# Reading an acidic, greasy surface: a minibinder against a DUF2750 protein

How do you hold a surface that is oily in one place and strongly charged in the next? The target here is a DUF2750 domain-containing protein from Chitinophagaceae, and the binder is a 94-residue minibinder. The site offers helices that mix greasy side chains with many acids, plus a strand edge and a loop whose backbone can still take hydrogen bonds. A good partner must bury the grease, answer the negative charge and pair with the open backbone. Every structure and every verdict on binding below is computed; nothing was measured.

Target sequence: MRITEKEIENVLKLDPFERYKYLIKRVADTQVMYALKLGSEWAIADIDENKVFSIWSAREFALLNATGVWETYDAVEINLDFFEKAIMPLLESNGFLLNVFSINNRSGFVVELDEFIRDLNDELRNYE

Starting binder sequence: RRRLRLSEEGRRRVRERYAGEDPGDAEALIAEFRAADRAEKLRVLRRMAQLAGHPDLPRELRDEIYTIHYETAQREGIRLHLDRHREVELRPRR

Co-folded model of the target and the binder:
């Protein structure tokens, strides 16, 4: 499911918390999110002393961020089952925060895993 | 209905993170923020940010706190160096 250039333009104007809320709604609706990966290695970044795992709501948004050291990374679709079974344990075991919807090599909304899943669970109730 | 769950260890870590925090303080902190002068607004904003992720904080108050955070940062040109929610340059790793 592709997003239009107009939607992309509108979303990129939002501040990080507004992009975070947008992502929560999109992921609850489509039940997929996107991250960057090269081979077996997920794209990880530092924000001060925290390590972060970056996610986006659409392939197009993830690819806009495949720049610099991540230039050769691919956008990978993550459904909710895979997120729960593979990504969440990765985040918990490494103490990674989620960097939600970063753009232009600047951080997005940086959130603990527990806060993210509370927000996502609350939104998922709307799709019963 | 789909519902994601933390591990038992993950849930324990959350309880430990917020053990000294009282989510009931949020409304008073928001009121204090609105009444404070500029110097005190920044101090109170940091305390509000510490509560924002608390699992027992009502969503409406959490959203209000984050809205205040970003509006204040934008209006004042201030970056909250001790708050991970500030917009900063990423340092990608290989």
């Amino acid at each position: 499911m592709r997003i239009t250039e107009k939607e992309i333009e509108n979303v990129l104007k939002l501040d990080p918390f507004e992009r975070y809320k947008y992502l929560i709604k999109r992921v609850a609706d489509t039940q997929v999110m996107y991250a960057l990966k090269l081979g077996s290695e997920w794209a990880i970044a530092d924000i001060d002393e925290n390590k972060v795992f970056s996610i986006w709501s659409a392939r197009e948004f993830a690819l806009l961020n495949a720049t610099g050291v991540w230039e050769t990374y691919d956008a990978v679709e993550i459904n909710l089952d895979f997120f729960e079974k593979a990504i969440m344990p990765l985040l918990e075991s490494n103490g990674f925060l989620l960097n939600v919807f970063s753009i232009n090599n600047r951080s997005g909304f940086v959130v603990e895993l527990d806060e993210f899943i509370r927000d996502l669970n609350d939104e998922l109730r709307n799709y019963e | 209905r789909r519902r994601l769950r933390l591990s038992e260890e993950g849930r324990r870590r959350v309880r430990e993170r917020y053990a000294g925090e009282d989510p009931g303080d949020a409304e008073a902190l928001i009121a204090e923020f609105r009444a404070a002068d500029r110097a005190e607004k920044l101090r109170v904003l940091r305390r509000m940010a510490q509560l924002a992720g608390h699992p027992d904080l009502p969503r409406e108050l959490r959203d209000e706190i984050y809205t205040i955070h970003y509006e204040t940062a934008q209006r004042e040109g201030i970056r909250l160096h001790l708050d991970r929610h500030r917009e900063v340059e990423l340092r990608p790793r290989r």

The binder's N-terminal loop (residues 1–7) lies over the target's L80, F83, M88, I117 and L124. Its helix 1 and helix 4 face acids such as E112, E115 and D119, and its C-terminal loop runs beside target residues 44–48 and 105–107. Each mutant below is compared with the incumbent, the best design so far, which at first is the starting binder.

## 1. D63→H + P92→V

On helix 4, the binder's D63 packs against the target's F17, with the acid D119 nearby. In the C-terminal loop, P92 rests on V69 and W70. When compared with the incumbent, is this double mutant predicted to have improved binding?

Yes, predicted binding improves, and both substitutions carry forward. H63 still packs on F17 and now hydrogen-bonds to D119, while V92 keeps both of P92's contacts. A likely reason is that an acid is a poor neighbour for D119 and histidine a better one, though the two changes are not separated.

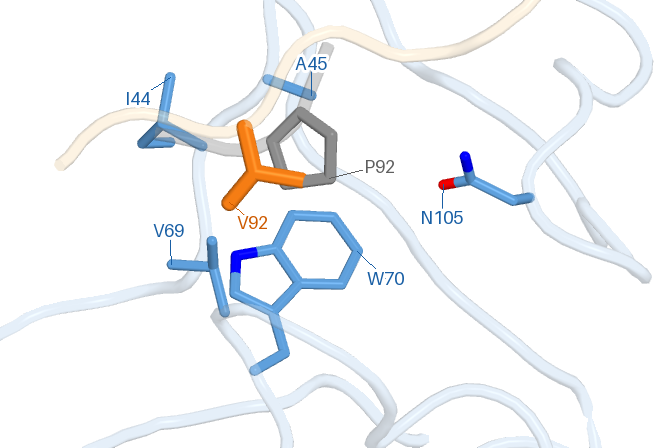
Close-up of P92→V near target residues I44, A45, V69, W70 and N105, with the old side chain gray, the new one orange and the target's residues blue. Throughout, dashed lines are the polar contacts of just the one model drawn; the text counts only contacts that most of the models share.

## 2. L6→R + L90→F + V92→P

The binder's L6, in the N-terminal loop, packs among the target's E92, L113, D114 and I117. L90, in the C-terminal loop, covers A45, I47, R106 and S107 and pairs backbone to backbone with N105. V92 sits on V69 and W70. Would the binder be expected to bind better or worse after these three substitutions?

Worse, according to the prediction, so the incumbent stays. R6 gains salt bridges with E92 and D114, and F90 spreads over more residues but loses the backbone pairing with N105. P92 keeps only W70. The lost pairing may matter more than the added contacts, but the trio cannot be untangled.

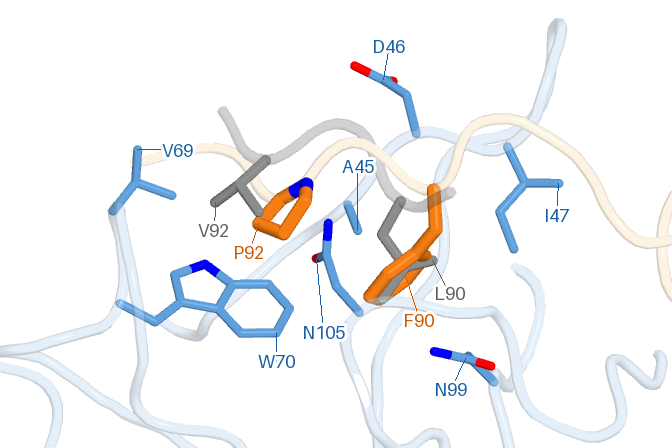
Close-up of L90→F and V92→P near target residues A45, I47, V69, W70 and N105.

## 3. Y66→F + H85→Y + E87→R

Y66, on the binder's helix 4, packs on the target's F17 and F109 and hydrogen-bonds to E115. In the C-terminal loop, H85 packs on F109 and E87 on P16. Do these substitutions affect how the binder is predicted to bind?

They seem to: predicted binding weakens greatly, and the incumbent is kept. F66 holds the two phenylalanines but lacks the hydroxyl, and the bond to E115 is gone. Y85 still packs on F109. R87 now lies against the target's R106, where two positive charges probably repel each other.

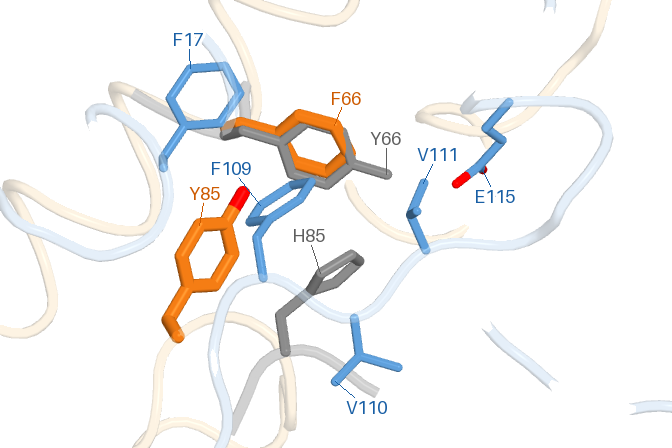
Close-up of Y66→F and H85→Y near target residues F17, F109, V110 and E115.

## 4. V14→R + Y66→N + T67→S

V14, on the binder's helix 1, packs on the target's D114. On helix 4, Y66 makes the contacts with F17, F109 and E115 just described, and its neighbour T67 only grazes F17 and K21. Is this mutant predicted to bind worse than the incumbent?

Yes, far worse, so none of the three is kept. R14 still packs on D114, but N66 and S67 hold nothing steadily, and the whole modelled pose shifts. Asparagine is probably too small and too polar to replace a tyrosine ring between two phenylalanines.

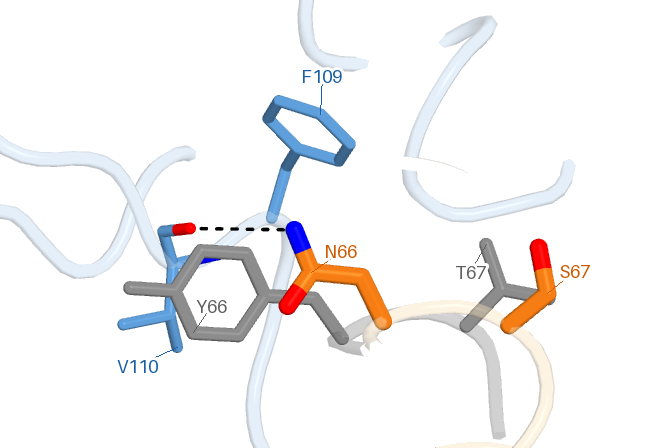
Close-up of Y66→N and T67→S near target residues F109 and V110, with the old binder laid onto the new pose.

## 5. L4→W + S7→H + H63→N

In the binder's N-terminal loop, L4 packs on the target's F83, E84, M88 and I117, and its backbone hydrogen-bonds to N121. S7 bonds to E92 through both backbone and side chain. H63 packs on F17 and bonds to D119. Weaker or stronger, by prediction: the binder with all three substitutions?

Much weaker, and the incumbent stands. The modelling does not settle on a trustworthy placement for this mutant, so there are no new contacts to read. Tryptophan's bulk in place of L4 is one possible cause, but nothing here separates it from the other two changes.

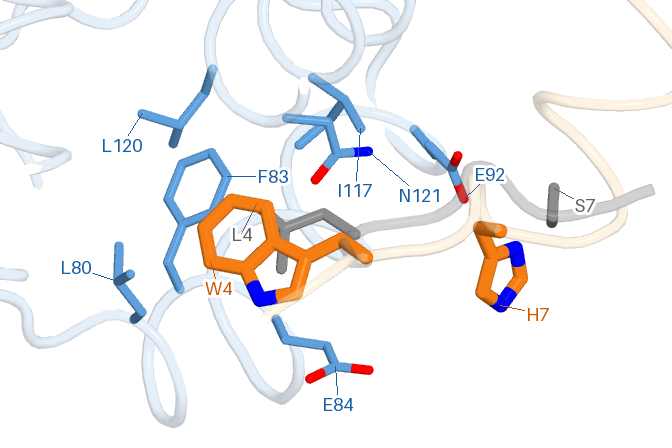
Close-up of L4→W and S7→H near target residues F83, E84, E92, I117 and N121.

## 6. S7→R + R84→W + E89→Q

S7 holds the target's E92 as before. In the binder's C-terminal loop, R84 packs on L97 and V110, and E89 just brushes N105. Is it true that these substitutions would leave predicted binding unaffected?

No, binding is predicted to drop sharply, and the incumbent remains. R7 forms a salt bridge with E92 and packs on P89, but S7's backbone bond is missing. W84 keeps V110 and loses L97, while Q89's side chain reaches the backbone of N105. These contacts are a mixture of gains and losses, and they do not explain so large a fall.

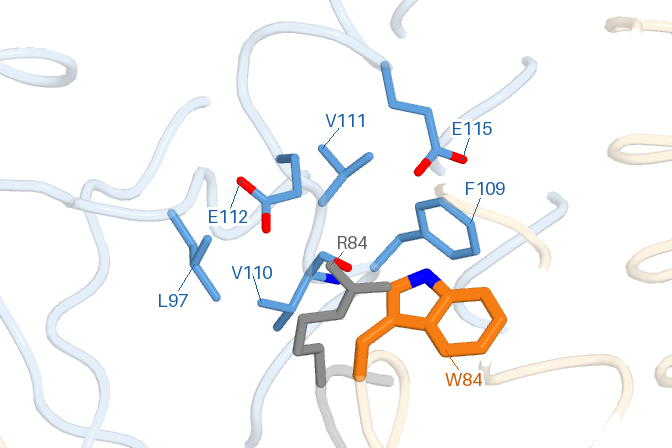
Close-up of R84→W near target residues L97, F109, V110, E112 and E115.

## 7. V14→R + H63→W

V14 again packs on the target's D114 from helix 1 of the binder, and H63 on helix 4 packs on F17 and bonds to D119. Set beside the incumbent, does this mutant show improved binding in the predictions?

No, predicted binding declines by a wide margin, so neither substitution is adopted. W63 packs on F17, K21 and D119 and even keeps a hydrogen bond to D119. R14 gains a salt bridge with D114 but also comes close to the target's R118. That like-charge contact may cost something, although the contacts alone do not account for the size of the loss.

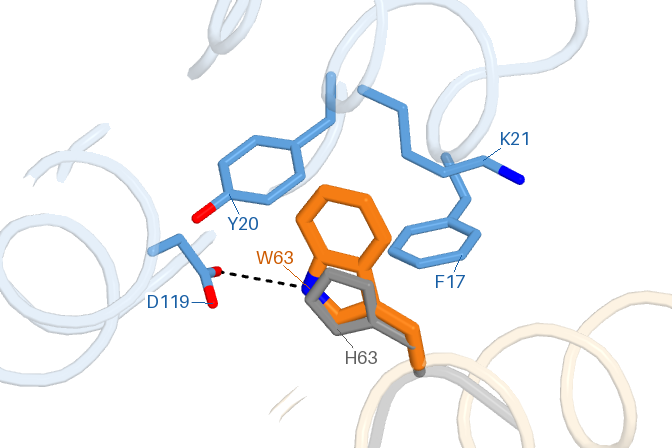
Close-up of H63→W near target residues F17, Y20, K21 and D119.

## 8. R5→W + R93→N

R5, in the binder's N-terminal loop, makes only light contact with the target's E84, M88 and I117. R93, near the C-terminus, pairs backbone to backbone with I44 while its positive charge lies close to K51. Would the binder be expected to bind better or worse with both replaced?

Much worse, the prediction says, and the incumbent holds. W5 makes no firmer contact than R5 did. N93 loses the pairing with I44 and merely skims I44, D46 and K51. The lost backbone pairing is a plausible reason, with R5→W as a possible accomplice.

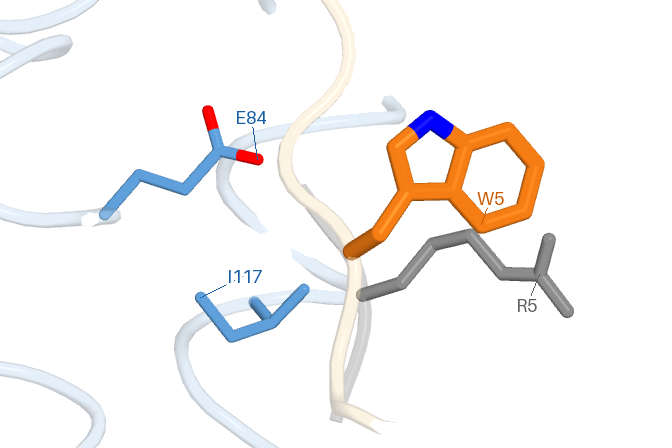
Close-up of R5→W near target residues E84 and I117.

## 9. R62→L + V92→Y + R93→Y

R62, on the binder's helix 4, forms salt bridges with the target's E115 and D119, though R118 is also close. V92 packs on V69 and W70, and R93 pairs with the backbone of I44. Does this set of substitutions change how the binder is predicted to bind?

It appears so: predicted binding weakens severely, and nothing is carried forward. Y92 keeps its packing and adds a hydrogen bond to N105, and Y93 keeps the pairing while packing on I44 and K51. L62, however, hardly meets the target. Leucine cannot answer two acids as arginine does, which is the likeliest weakness.

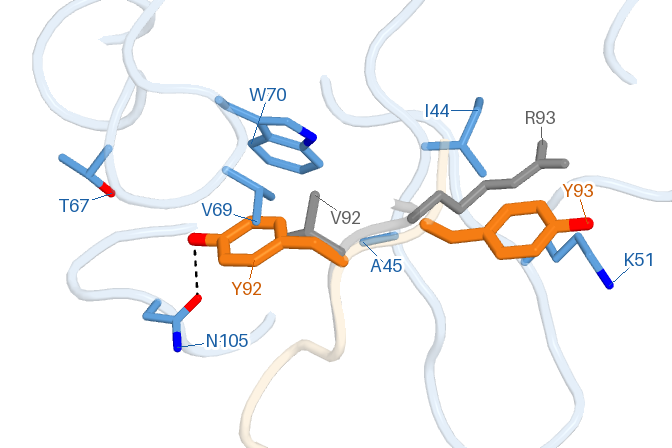
Close-up of V92→Y and R93→Y near target residues I44, K51, V69, W70 and N105.

## 10. H63→R + E87→D

H63 packs on the target's F17 and bonds to D119. E87, in the binder's C-terminal loop, packs on P16. Is the double mutant predicted to be worse at binding than the incumbent?

Yes, much worse, so the incumbent stays. R63 keeps F17 but, despite its positive charge, makes no contact with D119. D87 gains a salt bridge and a backbone hydrogen bond with R106 while giving up P16. The lost bond to D119 may contribute, but the contacts do not explain the size of the drop.

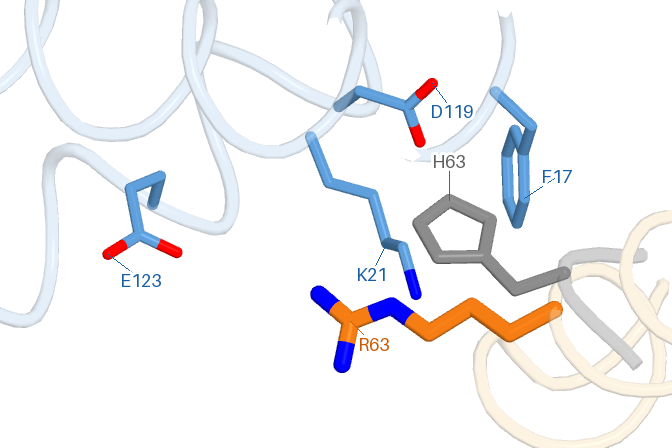
Close-up of H63→R near target residues F17, K21, D119 and E123.

## 11. R3→N + L4→A + R17→E

In the N-terminal loop, the binder's R3 lightly touches the target's E84 and N121, and L4 fills the space among F83, E84, M88 and I117. On helix 1, R17 makes a salt bridge with E112. Weaker or stronger, by prediction, with these three substitutions?

Weaker, and by a lot, so the incumbent is retained. N3 packs on N121. A4 keeps its backbone bond to N121 but reaches only M88 and I117, and E17 now faces E112 acid to acid. Lost bulk and charge repulsion both plausibly hurt, in shares that cannot be assigned.

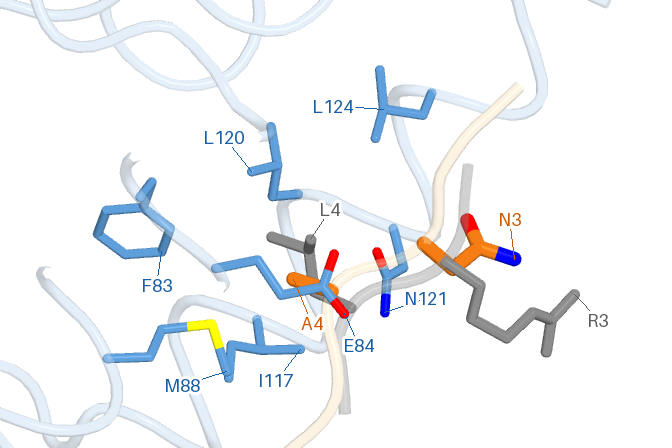
Close-up of R3→N and L4→A near target residues F83, E84, M88, I117 and N121.

## 12. R1→N + R2→I + L4→F

All three positions lie in the binder's N-terminal loop. R1 has a salt bridge with the target's E128. R2 has one with E84 and packs on L80 and L124. L4 packs on F83, E84, M88 and I117. Would these substitutions leave predicted binding unaffected?

No, binding is predicted to rise, and all three substitutions join the incumbent. F4 keeps the old contacts and adds L80, L120, N121 and L124. N1 moves to R125, I2 makes only faint contact, and R3 takes up the salt bridge with E84. The larger aromatic ring probably covers more of the greasy patch, though the trio is tested only together.

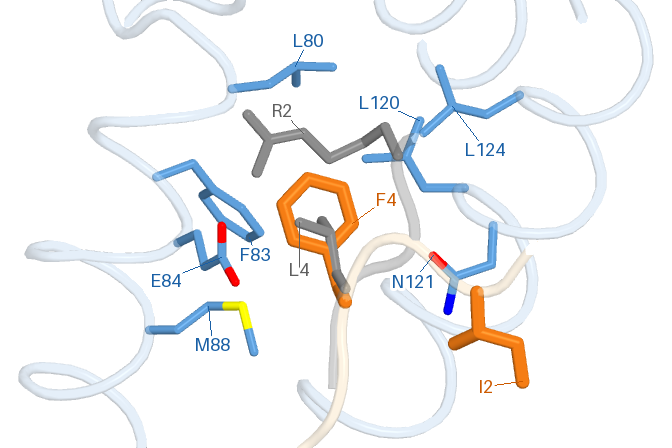
Close-up of R2→I and L4→F near target residues L80, F83, E84, M88 and L124.

## 13. G53→K + H63→D

G53, in a loop of the binder, hydrogen-bonds through its backbone to the target's R118. H63 packs on F17 and D119 and bonds to D119. Measured against the new incumbent, is this mutant predicted to bind any better?

No, predicted binding falls heavily, and the incumbent is unchanged. K53 keeps the backbone bond, but D63 retains only F17. As an acid close to D119, it probably meets repulsion where histidine had a hydrogen bond, though a lysine beside R118 could also be at fault.

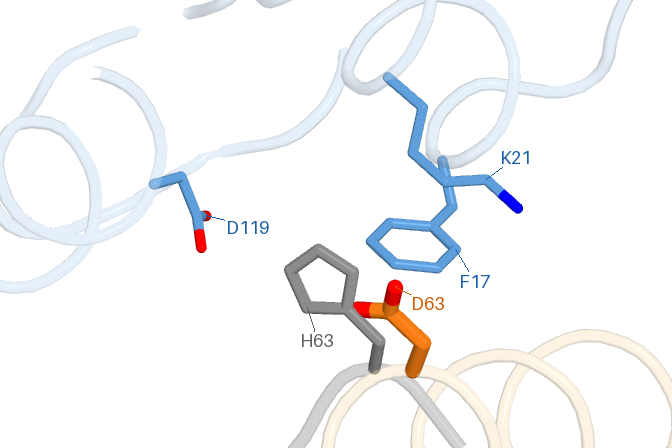
Close-up of H63→D near target residues F17, K21 and D119.

## 14. I2→M + R3→A + P55→L

I2 makes slight contact with the target's N121 and R125. R3 holds E84 by a salt bridge, packs on L124 and bonds to N121 through its backbone. P55, in a binder loop, skims D114 and R118. Better or worse, would you expect, once all three change?

Far worse, by prediction, and the incumbent survives. No dependable placement emerges, so the new contacts cannot be read. Alanine cannot form R3's salt bridge, which makes it a reasonable suspect, but no more than that.

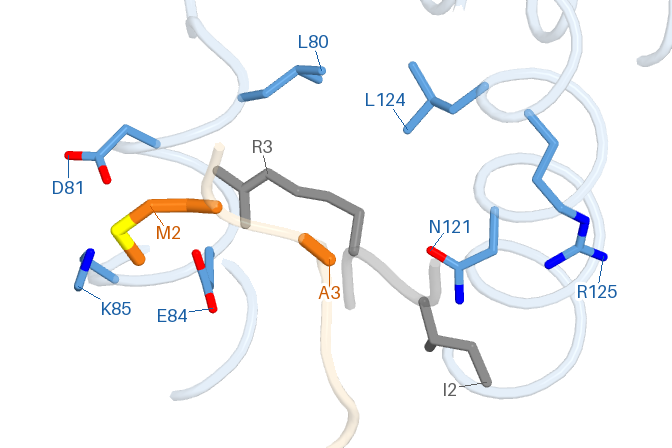
Close-up of I2→M and R3→A near target residues L80, E84, N121, L124 and R125, with the mutant laid onto the earlier design's pose.

## 15. F4→W + R17→H

F4 packs broadly across the target's L80, F83, M88, I117, L120 and L124, and R17 on helix 1 forms a salt bridge with E112. Does this pair of substitutions alter the predicted binding?

It does: binding is predicted to weaken greatly, so the incumbent is kept. Again the model offers no reliable placement, and hence no contacts to compare. Tryptophan may be too large for this spot, but the loss of R17 is an equally open explanation.

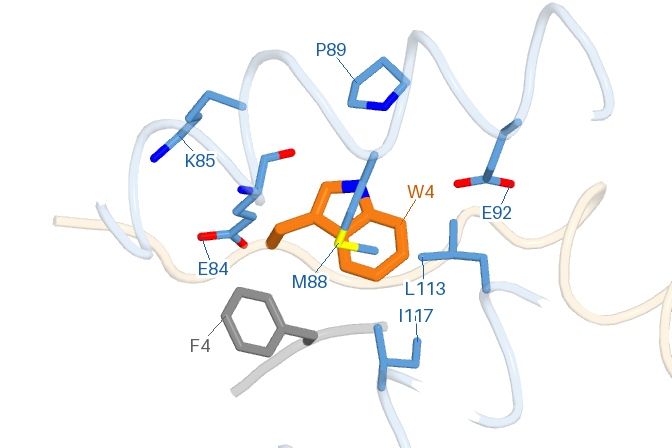
Close-up of F4→W near target residues E84, M88, E92, L113 and I117, with the mutant laid onto the earlier design's pose.

## 16. L6→K + E89→Y

L6 packs on the target's E92, L113, D114 and I117, and E89 lightly touches N105 and R106. Is this mutant predicted to be a worse binder than the incumbent?

Yes, markedly worse, and the incumbent stands. K6 keeps E92, L113 and D114 but loses I117. Y89 packs on R106 and hydrogen-bonds to it, while the neighbouring E87 lets go of P16. A charged side chain probably suits the greasy part of L6's site poorly, even with acids nearby.

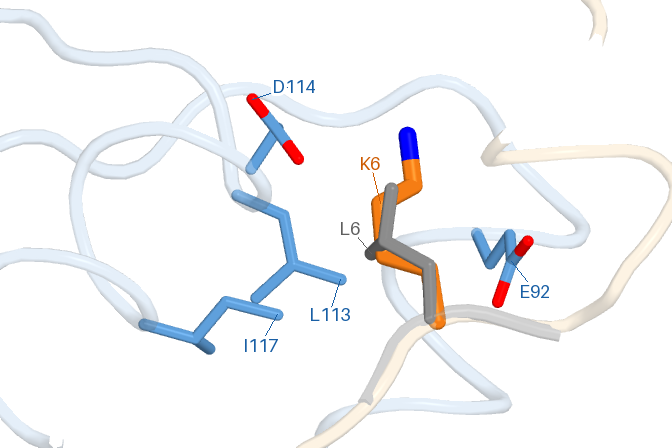
Close-up of L6→K near target residues E92, L113, D114 and I117.

## What this target wants from a binder

The best design by prediction is the mutant from trial 12, which carries D63→H, P92→V, R1→N, R2→I and L4→F.

Final binder sequence: NIRFRLSEEGRRRVRERYAGEDPGDAEALIAEFRAADRAEKLRVLRRMAQLAGHPDLPRELRHEIYTIHYETAQREGIRLHLDRHREVELRVRR

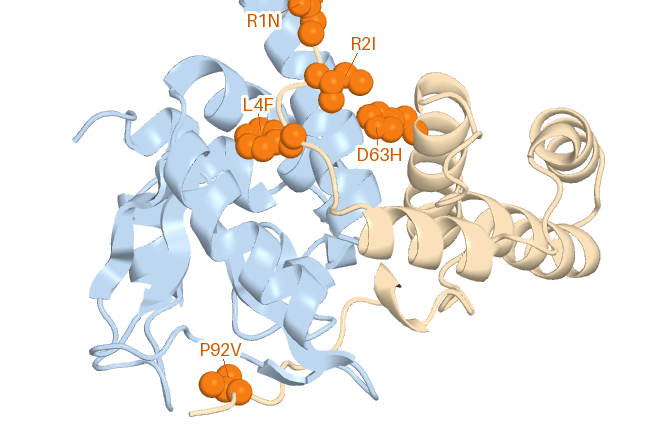
The whole final complex, with the target pale blue, the binder pale orange and the side chains that differ from the start shown as orange spheres.

Because every trial combines edits, these lessons are what the predictions favor, not proven single effects. At position 4 they favor a greasy side chain that fills the patch around F83, M88 and L124: phenylalanine fares best, alanine looks too small, and both tryptophan mutants fail. Position 6 favors leucine, as neither arginine nor lysine helps despite the nearby acids.

Facing the acids, the predictions favor arginine at 17 and 62, for E112 and for E115 with D119. They favor histidine at 63, where aspartate, asparagine, arginine and tryptophan all appear in weaker mutants. Tyrosine at 66 combines a ring for F17 and F109 with a hydrogen bond to E115, and neither phenylalanine nor asparagine replaces it successfully.

Along the C-terminal loop, what seems to count is backbone pairing with I44, D46, N105 and S107, backed by modest greasy side chains such as L90 and V92. Avoid putting acids beside E112 or D119, or positive charge beside R106. Above all, do not trust a gained contact by itself: several mutants gain salt bridges or hydrogen bonds and are still predicted to bind worse.